# Mutations in a minibinder against a Clostridium cochlearium regulator

The target is a helix-turn-helix transcriptional regulator from Clostridium cochlearium.

Target sequence: MLSQEKMKFLRILHGISQKELAKEIGCTRNHISMVENRNNVCTEDFYNKYIKAIYKISSAKNEVIEDKVAEVQTELKNIKNK

Starting binder sequence: SERLLRRYRRRLDRNLDAALRVMARINRVKARIKANGKSKRDLRKLKRYTRRFERLAKRIFKLFAKIAALEAQ

A model of the two together, with the target as the first chain:
Amino acid sequence: MLSQEKMKFLRILHGISQKELAKEIGCTRNHISMVENRNNVCTEDFYNKYIKAIYKISSAKNEVIEDKVAEVQTELKNIKNK
Amino acid sequence: SERLLRRYRRRLDRNLDAALRVMARINRVKARIKANGKSKRDLRKLKRYTRRFERLAKRIFKLFAKIAALEAQ
Repeated sequence: MLSQEKMKFLRILHGISQKELAKEIGCTRNHISMVENRNNVCTEDFYNKYIKAIYKISSAKNEVIEDKVAEVQTELKNIKNK
Repeated sequence: SERLLRRYRRRLDRNLDAALRVMARINRVKARIKANGKSKRDLRKLKRYTRRFERLAKRIFKLFAKIAALEAQ
């Protein structure tokens, strides 16, 4: 199992909100937050649901990671112009 | 195949470690720019780290998809 920090990073990398993920899993956004911040235990069952939900959501969003990277590059360009 | 899946999981884990380290460097440079304004050196670092993060992110995305596909079999 990936660490809870790496689980959080995967969610962010795929451009998925805690609210979106909670809806897919069938839990509260606060539960996602507590697990991600190591304020609650992550069971193997919850871990599997978490990972499957990321895959399902990201497949529907199409190339979200590349959009995130492009946003960083755009931000750099805007800083240069200011 | 469990051996292939174990190999991809280890590779995913290593790439996540590397990406987290690069992201930490990016965040530090962004904080320095916010506090001190733009510098040519900091903008070069940000560009270099962003390119490295992009390569790691693409690899992570591909590895994650391969693992998910294998687990669905």

Every structure and every effect on binding described here is predicted by computation, not measured.

## Around target Tyr55 and Phe9

The first candidate has tyrosine in place of Phe64, a residue of the binder's second helix that sits among target Leu10, His14, Ile51, Ile54 and Tyr55. Once this mutation is made, the binder is predicted to grip the target far more loosely than the starting design does. No reliable bound arrangement emerges, so the tyrosine's contacts are unknown. Its added hydroxyl may be hard to accommodate in this largely nonpolar pocket.

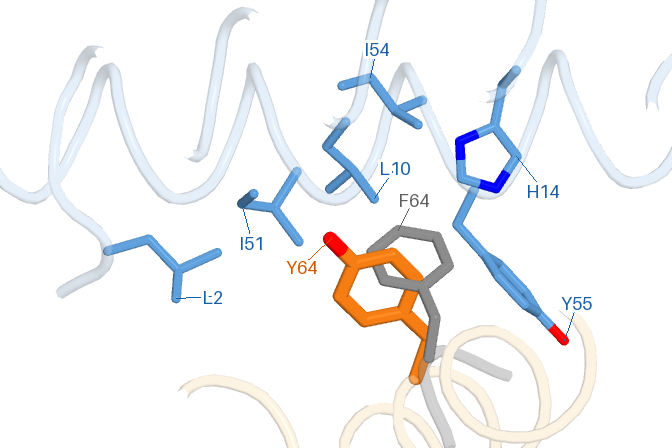
Tyrosine in place of binder Phe64, with the old side chain gray, the new one orange, and target residues, including Leu10, His14, Ile51, Ile54 and Tyr55, blue. Only one of the repeated predictions is pictured each time, with dashes for its possible hydrogen bonds; the text counts only contacts that most of the models share.

On the binder's first helix, methionine is tried in place of Leu20, which lies against target Glu5 and Phe9. In this variant, predicted recognition of the target is improved over the starting design. Methionine keeps both contacts and also reaches target Lys6, probably because its longer, unbranched side chain can follow more of the helix surface. This candidate becomes the parent sequence, on which further mutations are made.

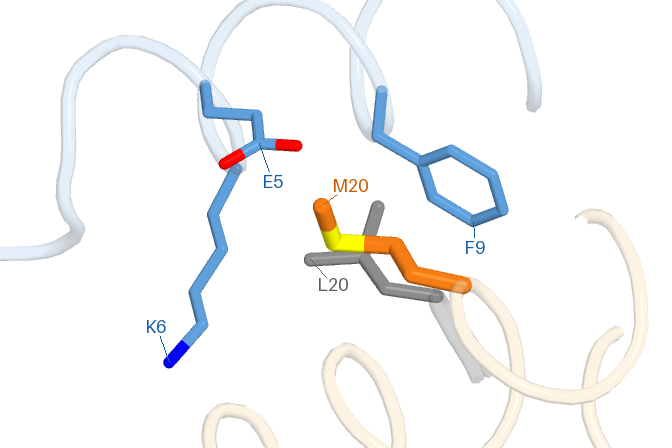
Methionine in place of binder Leu20, with target Glu5, Lys6 and Phe9.

## Along the target's C-terminal helix

Arginine in place of Lys58 changes a second-helix residue that has no persistent contact with the target. The mutation is expected to improve binding. Arginine forms a salt bridge with target Glu66 and rests against Val69. Elsewhere, binder Lys30 gains a hydrogen bond to the backbone of target Leu76, while binder Phe53 and Lys62 meet target Val72 and Ile65, respectively. Since the charge is unchanged, the benefit plausibly comes from the reach and broad hydrogen-bonding edge of the guanidinium group. Arg58 joins the parent sequence.

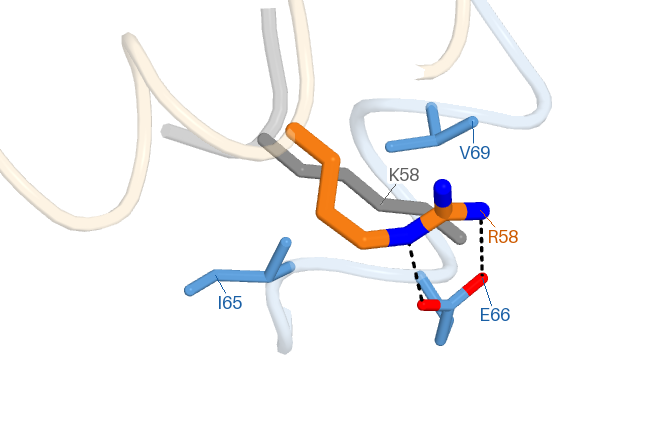
Arginine in place of binder Lys58, with target Ile65, Glu66 and Val69.

The next candidate carries serine in place of Met23, a first-helix residue touching target Leu76. It behaves in the model as a compromised binder relative to the parent sequence. The binder shifts on the target, and the serine hydrogen-bonds to target Gln73. Some contacts form in the new position, but binder Lys30 and Thr50 both lose target Leu76, and binder Phe53 trades target Val72 for Val69. A small polar residue seems a poor substitute for methionine's nonpolar bulk, so Met23 stays.

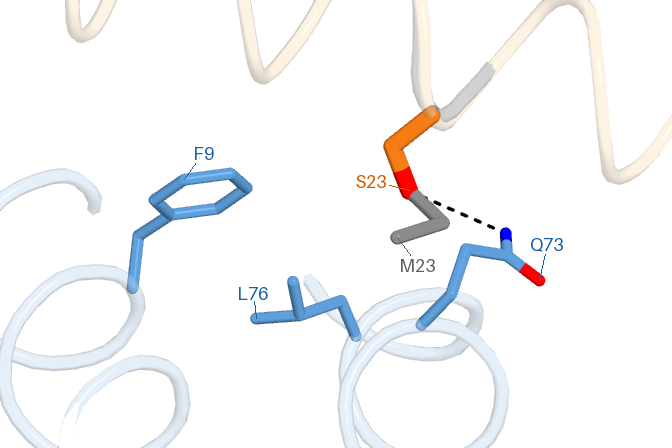
Serine in place of binder Met23, with the old binder laid onto the new pose and target Phe9, Gln73 and Leu76 drawn.

Four mutations on the second helix then come together: glutamate in place of Lys47, isoleucine in place of Ala57, glycine in place of Phe61 and methionine in place of Ala68. In the parent sequence, Lys47 has no stable partner, Ala57 grazes target Leu13, and Ala68 touches target Tyr55. Phe61 spreads across target Leu13, His14, Ile65, Lys68, Val69 and Val72. Swapped into the parent sequence, the set boosts predicted binding.

Glu47 now lies against target Leu76, and Met68 reaches target Ile51 and Lys52 as well as Tyr55. Gly61 only brushes target Ile65, but Ile57, one turn away, takes over target Leu13, Lys68 and Val69, suggesting that it partly replaces the lost ring. Binder Met23 moves from target Leu76 to Phe9, and binder Lys30 exchanges its backbone hydrogen bond for a salt bridge with target Glu75. No single mutation can be credited, and all four are carried forward.

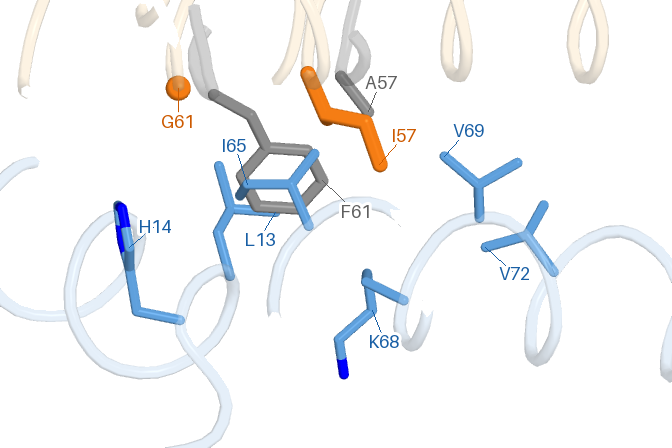
Glycine in place of binder Phe61 and isoleucine in place of Ala57, with target Leu13, His14, Ile65, Lys68, Val69 and Val72.

## The pocket between target Leu10 and Tyr55

In the updated parent sequence, binder Phe64 still touches target Leu10, His14, Ile51, Ile54 and Tyr55. With tryptophan in place of Phe64, predicted affinity decreases. The indole keeps most of these neighbours and hydrogen-bonds to target Ser58, but it loses Ile51, and binder Met68 loses target Ile51 and Lys52. The larger ring probably disturbs the local fit by more than a hydrogen bond can repay.

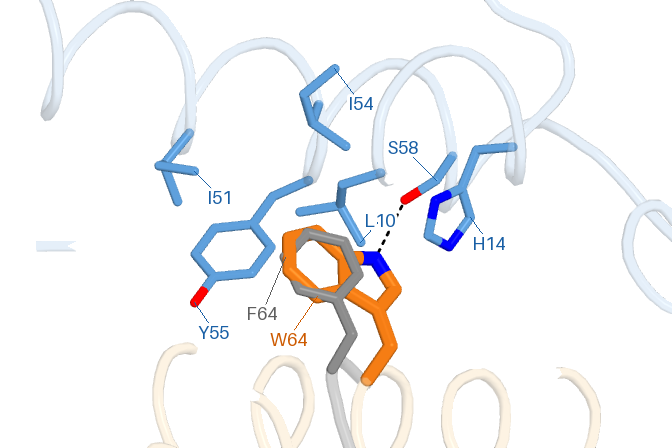
Tryptophan in place of binder Phe64, with target Leu10, His14, Ile51, Ile54, Tyr55 and Ser58.

Valine in place of Phe64 puts a small, branched side chain into the same pocket. The resulting binder is expected to hold the target more loosely than the parent sequence does. Valine reaches only target Tyr55, and binder Met68 leaves target Ile51 and Lys52 for Ser59. Although binder Ile67 picks up target Tyr55 and binder Asp17 lies closer against target Lys6, the pocket appears underfilled. Phe64 is retained.

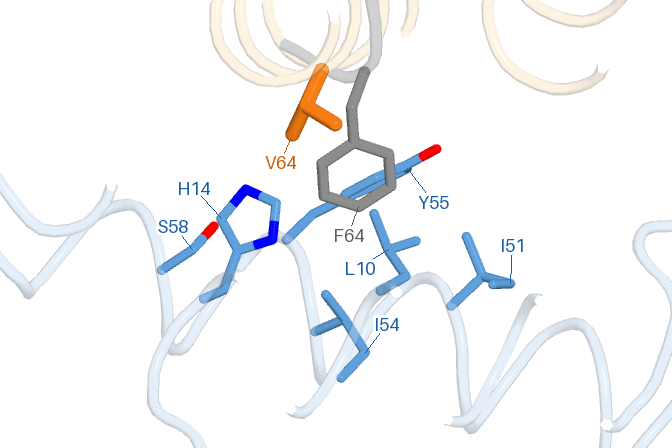
Valine in place of binder Phe64, with target Leu10, His14, Ile51, Ile54, Tyr55 and Ser58.

## The margins of the interface

Isoleucine in place of Glu47 alters a binder residue that rests on target Leu76. Predicted recognition of the target is poorer in this variant than in the parent sequence. Isoleucine keeps Leu76 and adds target Lys80, so lost contact does not explain the result. One possibility is that this site beside a lysine prefers a polar side chain.

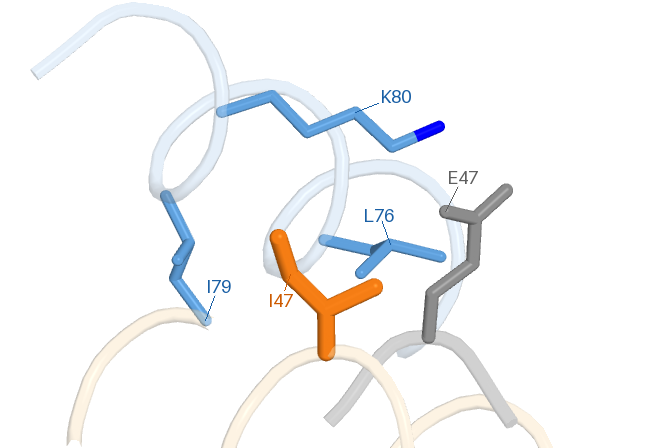
Isoleucine in place of binder Glu47, with target Leu76, Ile79 and Lys80.

Further along the second helix, asparagine is tried in place of Ala65, which only skims target Tyr55. This is expected to leave binding essentially as it is. Asparagine makes the same glancing contact and finds no hydrogen-bond partner on the target, suggesting that the position contributes little. The parent sequence keeps alanine.

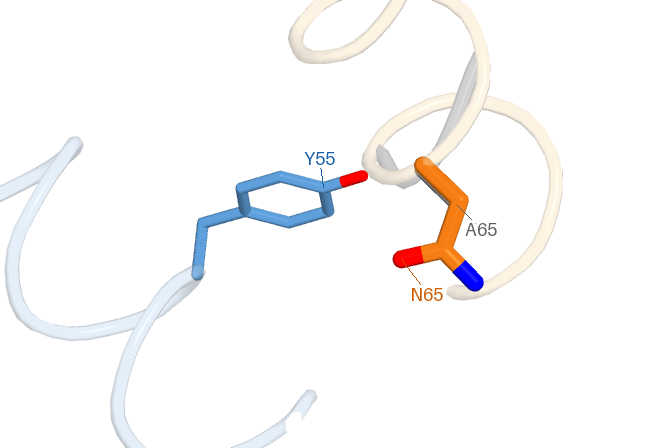
Asparagine in place of binder Ala65, with target Tyr55.

Another candidate has histidine in place of Glu47, the binder residue beside target Leu76. It is modelled as a binder roughly equivalent to the parent sequence. Histidine gives up Leu76 and hydrogen-bonds to target Lys80 instead. Taken with the isoleucine result, this suggests that polarity suits the position but a negative charge is not required. Glu47 remains.

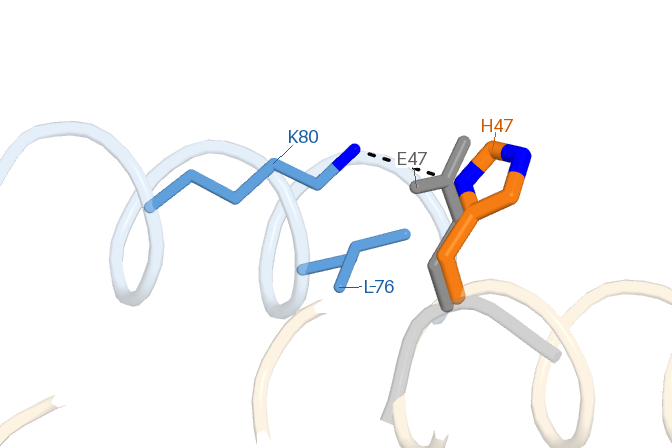
Histidine in place of binder Glu47, with target Leu76 and Lys80.

Near the end of the first helix, valine in place of Ile33 shortens a side chain that is in faint contact with target Ile79. Introduced into the parent sequence, the mutation does not appreciably alter predicted binding. Valine touches Ile79 just as lightly, so the missing methyl group probably does little at the interface. The mutation is not carried forward.

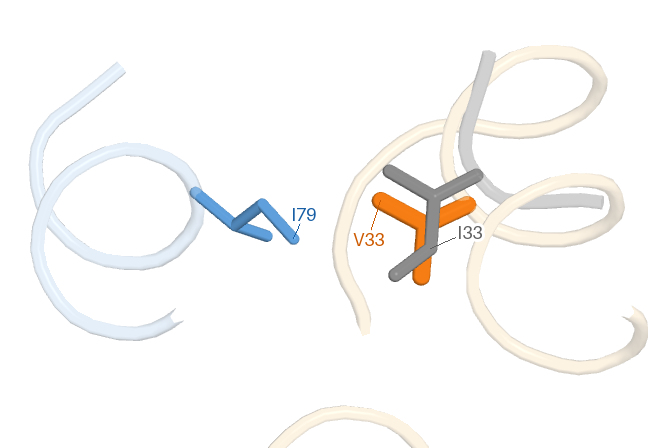
Valine in place of binder Ile33, with target Ile79.

Glycine in place of Ala19 removes a first-helix methyl group that leans on target Phe9. Computed affinity approximately matches that of the parent sequence. The contact with Phe9 fades, while binder Ile57 gains one with target Ile65. Binder Leu16, Met20, Met23 and Phe53 also surround Phe9, which may make the methyl dispensable. The parent sequence is unchanged.

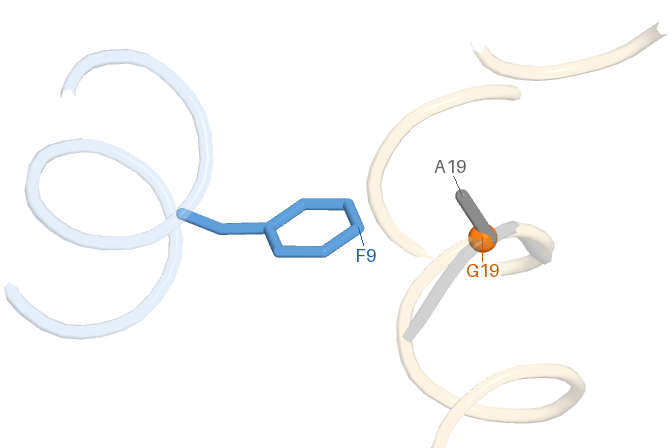
Glycine in place of binder Ala19, with target Phe9.

## Contacts across both binder helices

One candidate combines valine in place of Asp17, alanine in place of Leu43, lysine in place of Arg58 and leucine in place of Phe64. Binder Asp17 and Arg58 form salt bridges with target Lys6 and Glu66, respectively. Leu43 grazes target Ile79 and Lys80, and Phe64 fills the pocket between target Leu10 and Tyr55. Once these mutations are made, the predicted grip is far looser than that of the parent sequence.

Both salt bridges disappear, as does the one between binder Lys30 and target Glu75. Ala43 has no lasting contact, and Leu64, like valine before it, reaches only target Tyr55. The individual costs cannot be separated, although the earlier single mutations make positions 58 and 64 likely contributors. None of the four is kept.

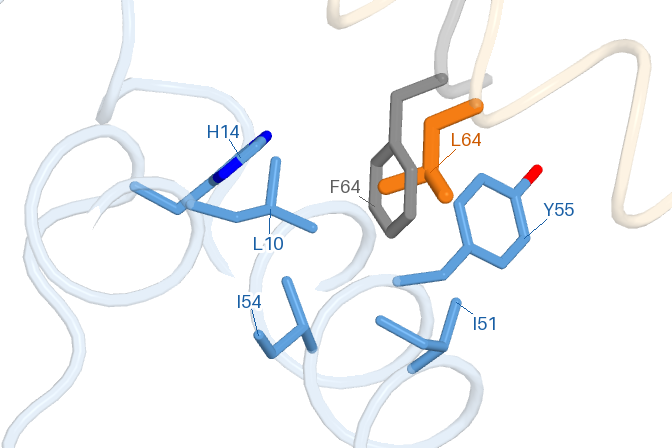
Leucine in place of binder Phe64, with target Leu10, His14, Ile51, Ile54 and Tyr55.

A different combination has glutamate in place of Asp17, serine in place of Met23, valine in place of Phe53 and isoleucine in place of Glu54. In the parent sequence, Asp17 pairs with target Lys6, Met23 touches target Phe9, and Phe53 spans target Phe9 and Val72. Glu54 lies along target Val69 and hydrogen-bonds to Gln73. In this variant, predicted recognition is far poorer than in the parent sequence.

Glu17 preserves the salt bridge and Ser23 still touches Phe9, but Val53 merely brushes target Leu13. Ile54 contacts target Ile65 and Val69 and loses Gln73. Further away, binder Lys30 loses contact with target Glu75 and Ile79, and binder Lys38 loses a hydrogen bond to the backbone of target Lys80. Weaker anchoring along the target's C-terminal helix may be responsible, though no one mutation can be blamed. The set is dropped.

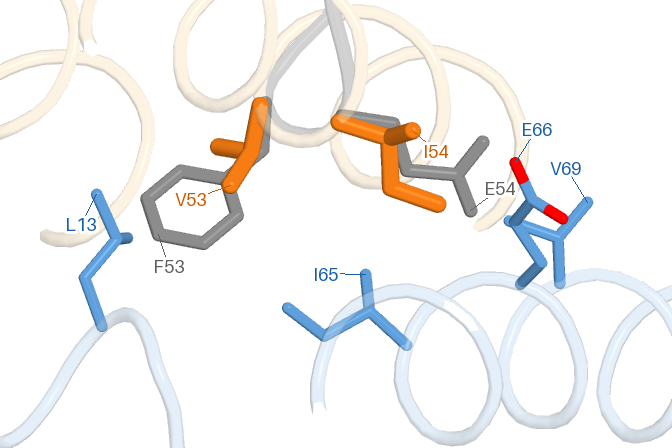
Isoleucine in place of binder Glu54 and valine in place of Phe53, with the old binder laid onto the new pose and target Leu13, Ile65, Glu66 and Val69 drawn.

Glutamate in place of Asp17, the salt-bridge partner of target Lys6, is then tried alone. It is expected to leave binding about the same. The longer side chain keeps the salt bridge and also lies along the lysine, so either acid seems to serve. The preceding candidate's decline therefore probably involves its other mutations. Asp17 stays in the parent sequence.

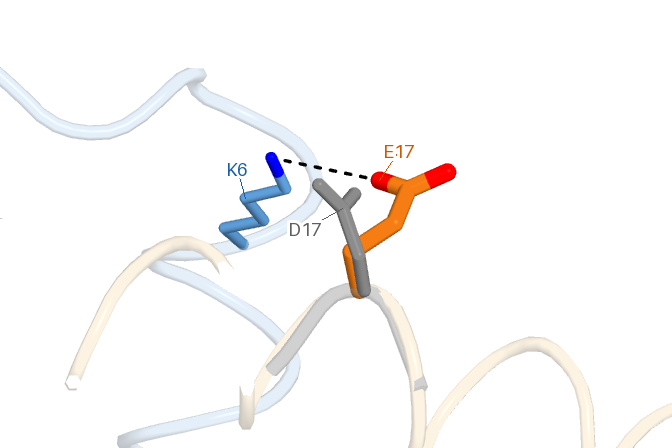
Glutamate in place of binder Asp17, with target Lys6.

Serine in place of Thr50 trims a second-helix residue that sits against target Leu76. The variant is predicted to bind much as the parent sequence does. Serine makes only light contact with target Val72 and Leu76, and binder Glu54 loses its hydrogen bond to target Gln73. Neither interaction appears decisive in this setting, and the parent sequence keeps threonine.

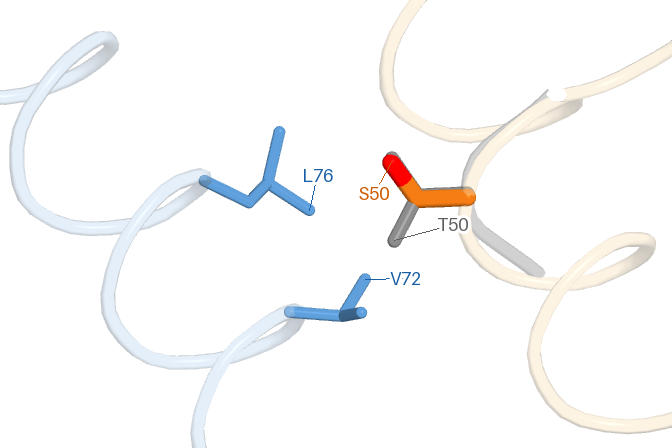
Serine in place of binder Thr50, with target Val72 and Leu76.

## The interface as a whole

The best design overall is this parent sequence: SERLLRRYRRRLDRNLDAAMRVMARINRVKARIKANGKSKRDLRKLERYTRRFERLIRRIGKLFAKIMALEAQ

It has methionine in place of Leu20, glutamate in place of Lys47, isoleucine in place of Ala57, arginine in place of Lys58, glycine in place of Phe61 and methionine in place of Ala68. It is predicted to bind far better than the starting design, with a confidently modelled interface.

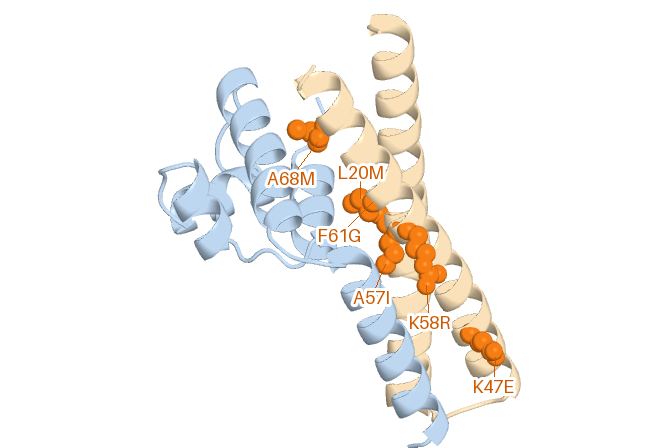
The whole final complex, with the target pale blue, the binder pale orange and the side chains that differ from the start as orange spheres.

The predictions favor phenylalanine at binder position 64, in the pocket formed by target Leu10, His14, Ile51, Ile54 and Tyr55. They also favor nonpolar coverage of target Phe9, with methionine at binder positions 20 and 23, and arginine at 58 opposite target Glu66. Binder Ile57 against target Leu13 and Val69 and binder Met68 beside target Tyr55 are supported only as part of a set that includes Glu47 and Gly61. Binder Phe53 spans target Phe9 and Val72 in the best design, but is not tested alone.

Either acid suits binder position 17 opposite target Lys6, and glutamate or histidine suits position 47. Positions 19, 33, 50 and 65 tolerate the modest changes tried. The predictions argue against tyrosine, tryptophan or a smaller aliphatic residue at 64, serine at 23 and isoleucine at 47, and against giving up several salt bridges and nonpolar anchors at once.